The site on Thermotoga maritima CheY poses a mixed chemical problem. An exposed helical patch of phenylalanine and methionines lies among acidic and basic side chains, next to a proline-containing loop, so a binder has to cover the greasy surface while accommodating the charges around it.

Target sequence: MGKRVLIVDDAAFMRMMLKDIITKAGYEVAGEATNGREAVEKYKELKPDIVTMDITMPEMNGIDAIKEIMKIDPNAKIIVCSAMGQQAMVIEAIKAGAKDFIVKPFQPSRVVEALNKVSK

Starting antibody Fv: VH: QVQLVQSGAEVKKPGASVKVSCKGSGYTFTDKLLHWVRQAPGQRLEWIGEIEPKSGSTYYNQKFKGRVTLTVDISASTAYMELSSLRSEDTAVYYCARTFMDVDLGVALDVWGQGTLVTVSS VL: DVVMTQSPLSLPVTPGEPASISCRSSQSADPDYPYQGPNWYLQKPGQSPQLLIYGGSNRASGVPDRFSGSGSGTDFTLKISRVEAEDVGVYYCMQRFQEHITFGQGTKVEIK

This is the structural model for those sequences.
Amino acid sequence: MGKRVLIVDDAAFMRMMLKDIITKAGYEVAGEATNGREAVEKYKELKPDIVTMDITMPEMNGIDAIKEIMKIDPNAKIIVCSAMGQQAMVIEAIKAGAKDFIVKPFQPSRVVEALNKVSK
Amino acid sequence: QVQLVQSGAEVKKPGASVKVSCKGSGYTFTDKLLHWVRQAPGQRLEWIGEIEPKSGSTYYNQKFKGRVTLTVDISASTAYMELSSLRSEDTAVYYCARTFMDVDLGVALDVWGQGTLVTVSS
Amino acid sequence: DVVMTQSPLSLPVTPGEPASISCRSSQSADPDYPYQGPNWYLQKPGQSPQLLIYGGSNRASGVPDRFSGSGSGTDFTLKISRVEAEDVGVYYCMQRFQEHITFGQGTKVEIK
Repeated sequence: MGKRVLIVDDAAFMRMMLKDIITKAGYEVAGEATNGREAVEKYKELKPDIVTMDITMPEMNGIDAIKEIMKIDPNAKIIVCSAMGQQAMVIEAIKAGAKDFIVKPFQPSRVVEALNKVSK
Repeated sequence: QVQLVQSGAEVKKPGASVKVSCKGSGYTFTDKLLHWVRQAPGQRLEWIGEIEPKSGSTYYNQKFKGRVTLTVDISASTAYMELSSLRSEDTAVYYCARTFMDVDLGVALDVWGQGTLVTVSS
Repeated sequence: DVVMTQSPLSLPVTPGEPASISCRSSQSADPDYPYQGPNWYLQKPGQSPQLLIYGGSNRASGVPDRFSGSGSGTDFTLKISRVEAEDVGVYYCMQRFQEHITFGQGTKVEIK
């Protein structure tokens, strides 16, 4: 029930890795987006249970997308994807409404842990 | 029987462009990343870039950025690599290859095309 | 930029004897991230490269068990326990860090 995930990242390799982790953990990939604007559009269209959001994408960046999604659905469950050294941006994303974060390069167990925590 | 079948050999003059095709069969074309790799005579393998067929998203080796364009025609299950402003140093066999992904076991180029010889000579 | 350095670059062998190929990376691989590799490929004369080993030690489908991969950090090894005539060709190691792929120089294995 709370297992449909929208994956947002402009890097195809990163989305492919997350798709493999997510499906192996018994979650469903509801869709993908390559930028923040597409993420907001796909959120409305697909109504996913969880979003994984990369926070440094071009165009509408991930933090702006989090803010827009939270306007649409205040109960949205968003996990931030960050690179090492982005602590300030992670804090900003949490203030914007994100529920948790994961760090690239992805450890599968940490991603699954984050998914499980937000799906409750 | 997963296959990648490439277009035939090309002979080009310096300054021209070349477009090599790679047709995938035996699998869902949109499910796998594709890569292009070249090998000049007697030289190592050199990675050119990748494309995701579903989205058209690309990532290029910086050495080739500005001269290489990767595209796909999903309806034909075919990827293309176009290399412009050819030089004699671009004489090589060009390969396409697809990605096998298992985050627990590894990520690799598991199926390769037969290669396309591109010769650049005056 | 990651640099992959293979040793030796030329390896003459006698069939039936073991062979060992070294690959050293300028960036440390983490065993928690098998997608970084290394992977090992064999390019037989006149052929496309073929996958032998992925994720450091996993044999690809159809690859004989005389091939094995090992190592950690920056130092990796491909071993052939008993070389056969069909094993001649150029062996490449490969790593991937995020989107970028890097190949070693190749090791040419040939019969003495």

Nothing here was measured: the structures were predicted, and every outcome was inferred from them. Numbering runs sequentially along each chain, not by an antibody scheme. Binder residues are marked heavy or light, and all others belong to the target.

## Round 1: light 96

Light R96->V rendered the binder neither more nor less potent in the prediction. Both side chains touched target F13 from CDR-L3, suggesting that this contact did not need arginine's charge. The starting design remained the current lead.

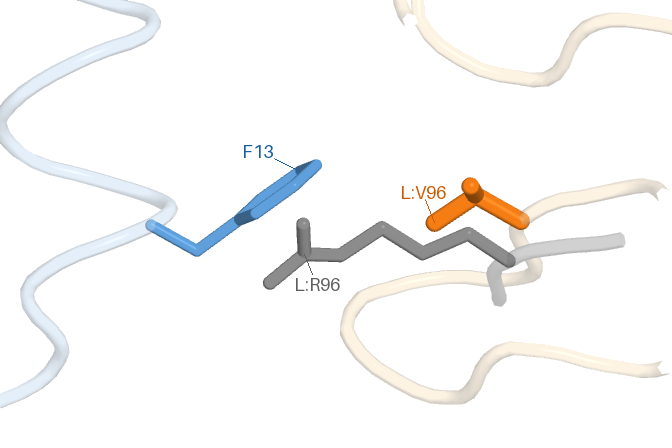
Light R96->V beside target F13, with the old side chain gray, the new one orange and target residues blue. The close-ups each come from a single predicted structure, whose polar contacts are dashed; the text follows the consensus of the predictions, so the two can differ.

## Round 2: heavy 52 and light 98

Heavy E52->D with light Q98->D stabilized the modelled complex, and both were carried forward. In CDR-H2, the shorter acid kept its contact with A12 and its salt bridge to R15, still near the like charge of E32. Light D98 lay against M14, as the glutamine had.

New hydrogen bonds joined heavy S57 to R15 and light Y33 to Q107. Aspartate may have let its loop settle closer around R15, but this round could not separate the two changes.

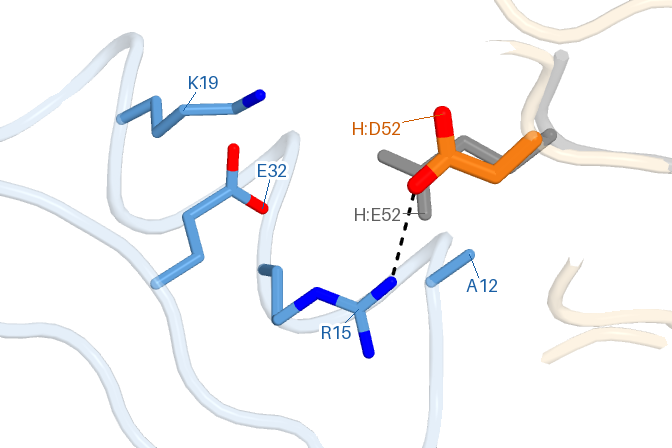
Heavy E52->D with target A12, R15, K19 and E32.

## Round 3: heavy 55 and 101, light 98 and 99

The predicted effect of heavy S55->L, heavy M101->A, light D98->W and light E99->I on binding was negative. Heavy M101 in CDR-H3 had spanned F13, M16, M17 and D20, whereas alanine reached only M16. Heavy L55 traded a hydrogen bond to R15 for packing against R15, E32 and T34.

Light W98 reached beyond M14 to K104 and P105, and light I99 firmed up a glancing contact with F13. These gains perhaps failed to repay the lost cover and hydrogen bond. The set was dropped.

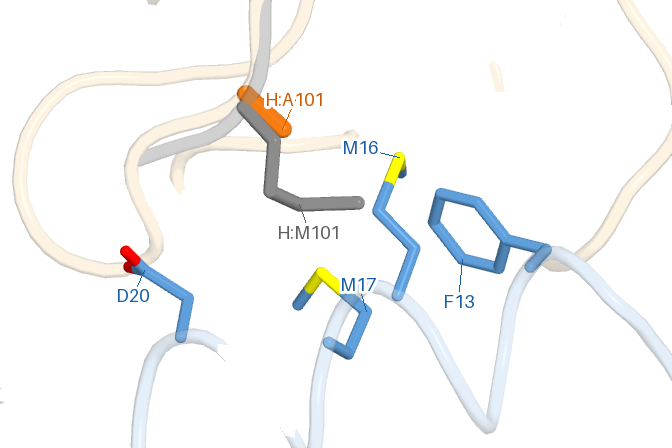
Heavy M101->A with target F13, M16, M17 and D20.

## Round 4: heavy 52 and 104

Within the heavy chain, D52->F and D104->V greatly decreased predicted affinity and were discarded. The aspartates had formed salt bridges with R15 and K24, respectively, which neither hydrophobic replacement could make. That is a plausible cause, but the new side chains could not be placed reliably.

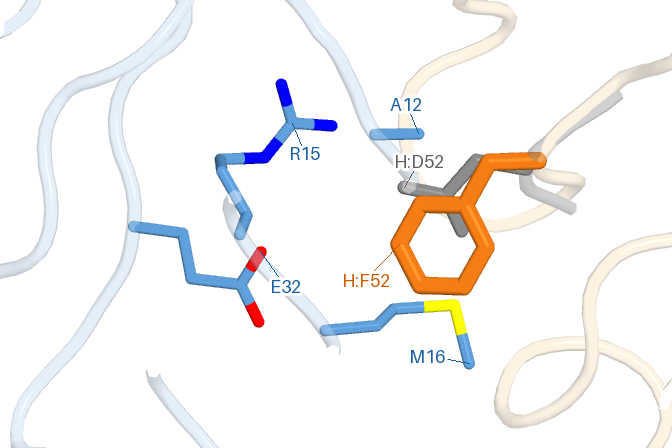
Heavy D52->F with target A12, R15, M16 and E32.

## Round 5: light 35

Consider light Y35->L: relative to the current lead, computed affinity was neither raised nor lowered. Leucine met F13 and M17 from CDR-L1 just as tyrosine had, so an aliphatic side chain apparently sufficed. The lead kept tyrosine.

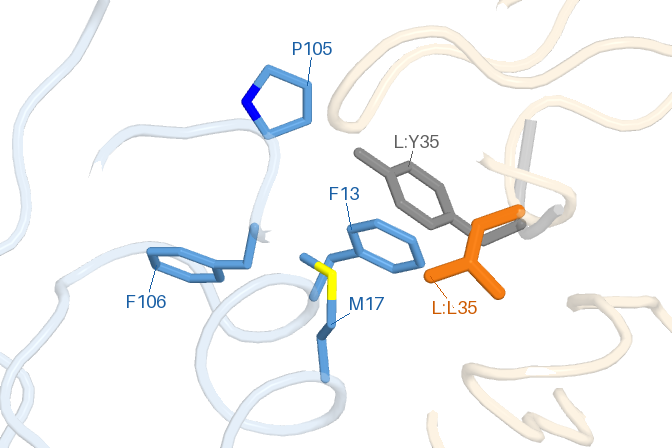
Light Y35->L with target F13, M17, P105 and F106.

## Round 6: heavy 103 and 107

Heavy V103->I with heavy V107->I amounted to a neutral change in the prediction. Heavy I103 preserved the packing against M17, D20, I21 and P108 and the backbone hydrogen bond to D20, while heavy I107 stayed on F13. The extra carbons in CDR-H3 found no new partners, and both valines were retained.

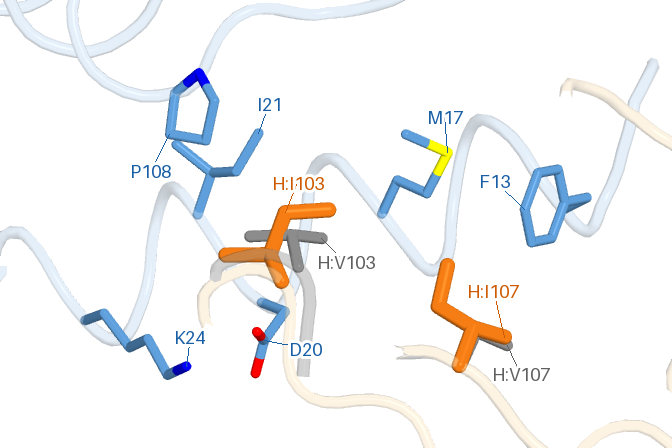
Heavy V103->I and V107->I with target F13, M17, D20, I21, K24 and P108.

## Round 7: heavy 101

Heavy M101->I left the binder's predicted potency about the same and was not adopted. Isoleucine held F13 and M16 but gave up M17 and D20. A fairly bulky hydrophobe seemed adequate here even without methionine's reach.

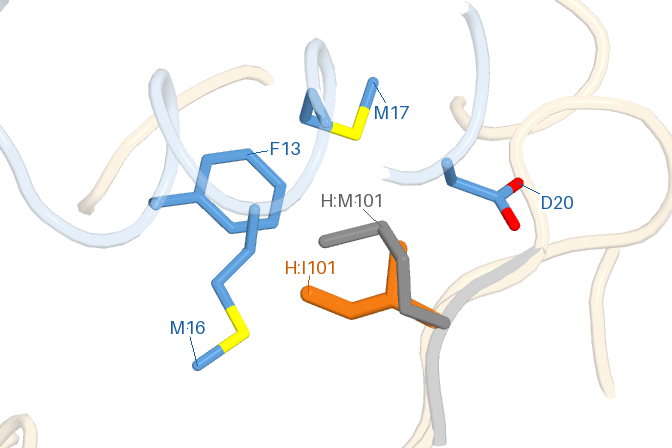
Heavy M101->I with target F13, M16, M17 and D20.

## Round 8: heavy 52

Heavy D52->E destabilized the modelled complex, so aspartate stayed. Glutamate still touched A12 and paired with R15, but heavy S57 lost its hydrogen bond to that arginine. Because light D98 remained in place, this reversal isolated the value of the shorter acid. The extra methylene probably disturbed the arrangement around R15.

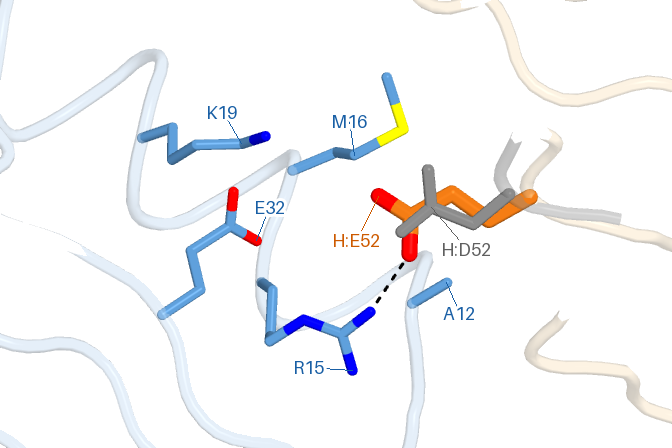
Heavy D52->E with target A12, R15, M16, K19 and E32.

## Round 9: heavy 99

The computed effect of heavy T99->E on binding was positive, and it entered the current lead. Threonine at this CDR-H3 position had made no consistent target contact, while glutamate reached F13. No salt bridge to the target appeared, so the benefit may have come from its methylenes lying against the ring. A charged residue can supply useful nonpolar surface too.

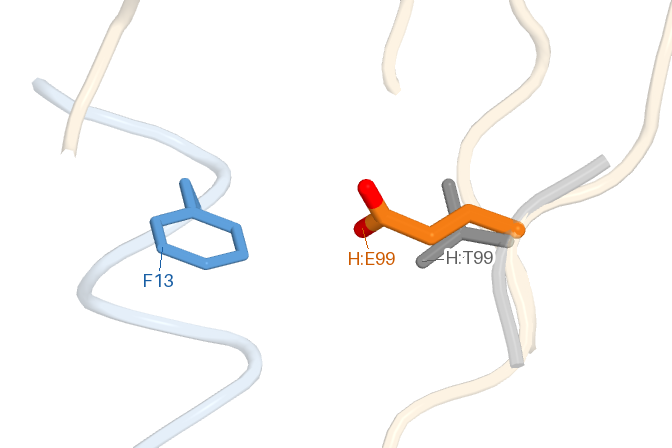
Heavy T99->E with target F13.

## Round 10: light 32

Within CDR-L1, light D32->N did not alter predicted affinity and was not kept. Acid and amide alike only grazed Q107, which suggests that charge mattered little at this edge of the interface.

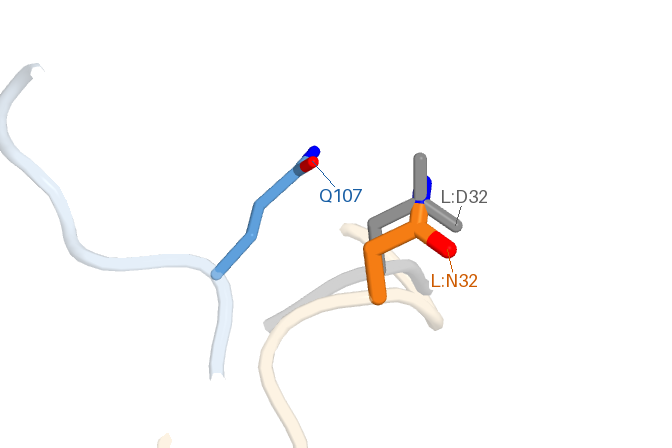
Light D32->N with target Q107.

## Round 11: heavy 52 and 103

Consider heavy D52->E together with heavy V103->L: expected affinity fell far below that of the current lead, and neither was kept. Glutamate preserved its salt bridge, but heavy S55 lost its hydrogen bond to R15 and heavy K54 its pairing with E32.

Leucine still met M17 and D20 and picked up F13, but lost I21, P108 and the backbone hydrogen bond to D20. Valine and isoleucine both branch at the beta carbon and had both held those contacts, so leucine's shape may have added to the cost of the longer acid.

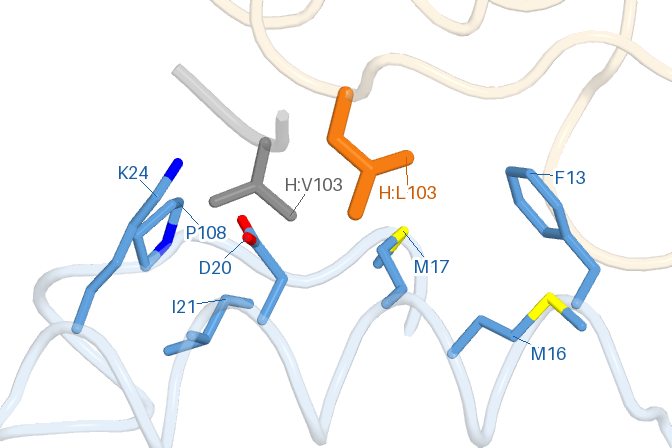
Heavy V103->L with target F13, M16, M17, D20, I21, K24 and P108.

## Round 12: heavy 52

Heavy D52->E alone, now alongside heavy E99, was a slight predicted setback, and the lead was unchanged. Glutamate kept the aspartate's partners and added M16, but heavy S55 and S57 both lost their hydrogen bonds to R15. This mild penalty implies that much of the large drop in round 11 came from heavy L103, alone or in combination with the glutamate.

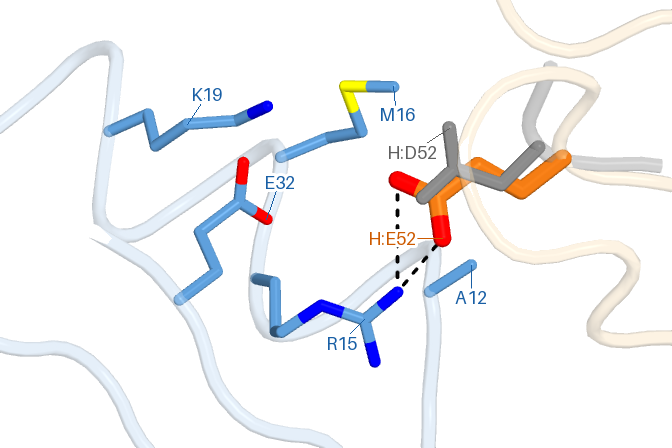
Heavy D52->E with target A12, R15, M16, K19 and E32.

## Round 13: heavy 50

Heavy E50->V rendered the binder far less potent in the prediction and was rejected. This CDR-H2 glutamate had only brushed A12 and F13, and valine made no lasting contact, so direct contacts do not explain the size of the loss. Nearby, heavy D52 left A12 and heavy K54 lost its salt bridge to E32, hinting that the glutamate helped position the loop.

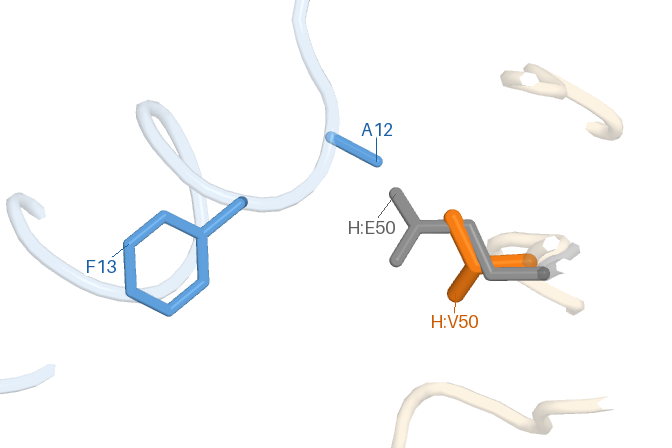
Heavy E50->V with target A12 and F13.

## Round 14: light 33

Light Y33->F left the modelled complex about as stable as before. The CDR-L1 ring still rested on P105, F106 and Q107, though its hydrogen bonds to Q107 and the P105 backbone disappeared. Either the ring did most of the work, or a new hydrogen bond from light D32 to Q107 compensated. Tyrosine was retained.

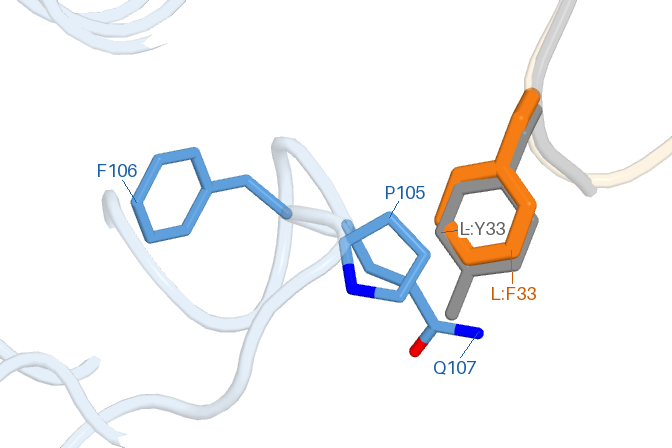
Light Y33->F with target P105, F106 and Q107.

## Round 15: heavy 101, light 29, 32 and 36

The predicted effect of heavy M101->L with light A29->V, D32->N and Q36->R was neutral, and the lead stood. Leucine matched methionine's coverage of F13, M16, M17 and D20. In CDR-L1, light R36 newly reached P105, light N32 drifted off Q107, and light 29 had no regular partner before or after.

Light Y35 gained a hydrogen bond to the F106 backbone, but both it and heavy V107 came away from F13. Gains and losses may have cancelled.

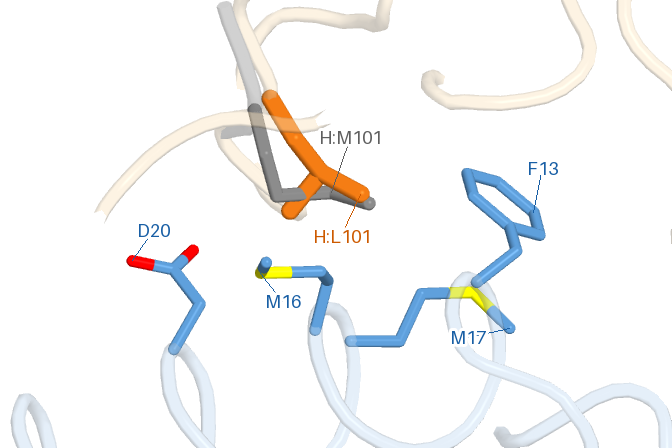
Heavy M101->L with target F13, M16, M17 and D20.

## Round 16: light 32

Within the binder, light D32->G did not alter computed affinity and was not adopted. Glycine replaced a marginal touch on Q107 with a backbone hydrogen bond. Light D30 and light P34 gained contacts with P105 and P108, respectively, while light Y33 lost its packing against F106 and Q107. The loop seemed to have found a comparable alternative fit.

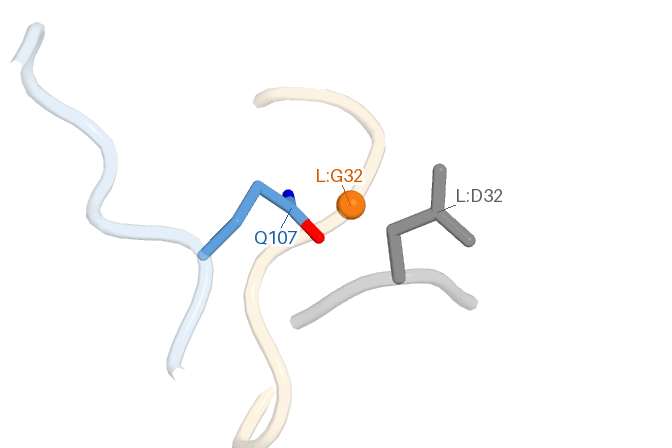
Light D32->G with target Q107.

## Round 17: heavy 101, light 36, 37 and 56

Consider heavy M101->L with light Q36->R, G37->Y and G56->A: predicted affinity rose relative to the current lead, and all four were kept. Leucine again preserved methionine's contacts, and light R36 reached P105. Light Y35 again exchanged F13 for the F106 backbone, but this time heavy V107 stayed on F13.

Neither light 37 in CDR-L1 nor light 56 in CDR-L2 engaged the target consistently, before or after. Replacing glycines can restrain loops, which might explain the difference from round 15, but no single change was isolated.

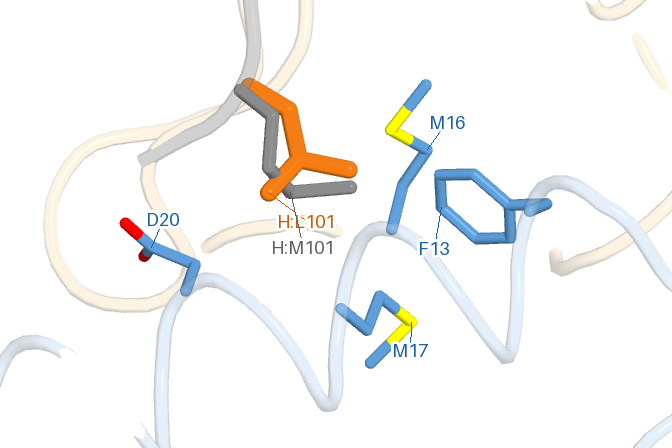
Heavy M101->L with target F13, M16, M17 and D20.

## The resulting design

The round 17 design was the best overall, with predicted binding far better than at the start. It carried heavy E52->D, T99->E and M101->L, plus light Q36->R, G37->Y, G56->A and Q98->D.

Final sequence: VH: QVQLVQSGAEVKKPGASVKVSCKGSGYTFTDKLLHWVRQAPGQRLEWIGEIDPKSGSTYYNQKFKGRVTLTVDISASTAYMELSSLRSEDTAVYYCAREFLDVDLGVALDVWGQGTLVTVSS VL: DVVMTQSPLSLPVTPGEPASISCRSSQSADPDYPYRYPNWYLQKPGQSPQLLIYGASNRASGVPDRFSGSGSGTDFTLKISRVEAEDVGVYYCMQRFDEHITFGQGTKVEIK

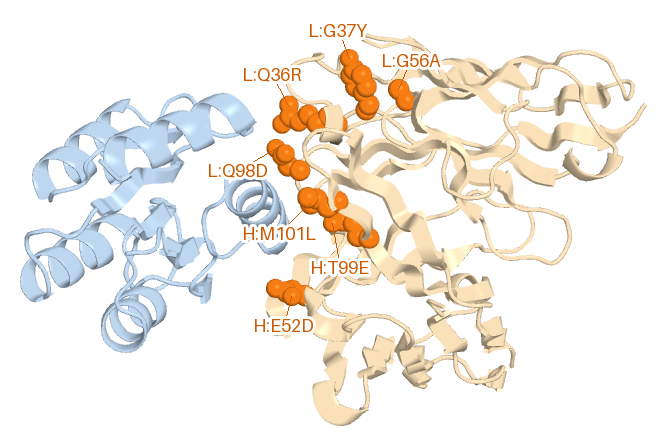
The final complex, with the target pale blue, the binder pale orange and side chains that differ from the start as orange spheres.

## What this target wants

The predictions favored broad cover over F13, M16 and M17, supplied largely by heavy L33 and CDR-H3. Heavy 101 accepted methionine, isoleucine or leucine, heavy 107 accepted valine or isoleucine, and heavy 99 did better with a glutamate long enough to reach F13. At heavy 103, a beta-branched side chain appeared best suited to reaching I21 and P108.

Around that patch, they favored a short acid at heavy 52, with heavy S55 and S57 also engaging R15, and glutamate at heavy 50. The best design also kept heavy D102 and D104 paired with K24. The light chain was more tolerant, accepting either aromatic ring tried at light 33 and several residues at light 32.

The single changes to avoid were lengthening heavy D52 to glutamate and, above all, putting valine at heavy 50. Leucine at heavy 103, alanine at heavy 101 and hydrophobes in place of heavy D52, S55 or D104 were also suspect, although each was predicted to hurt only as part of a combination.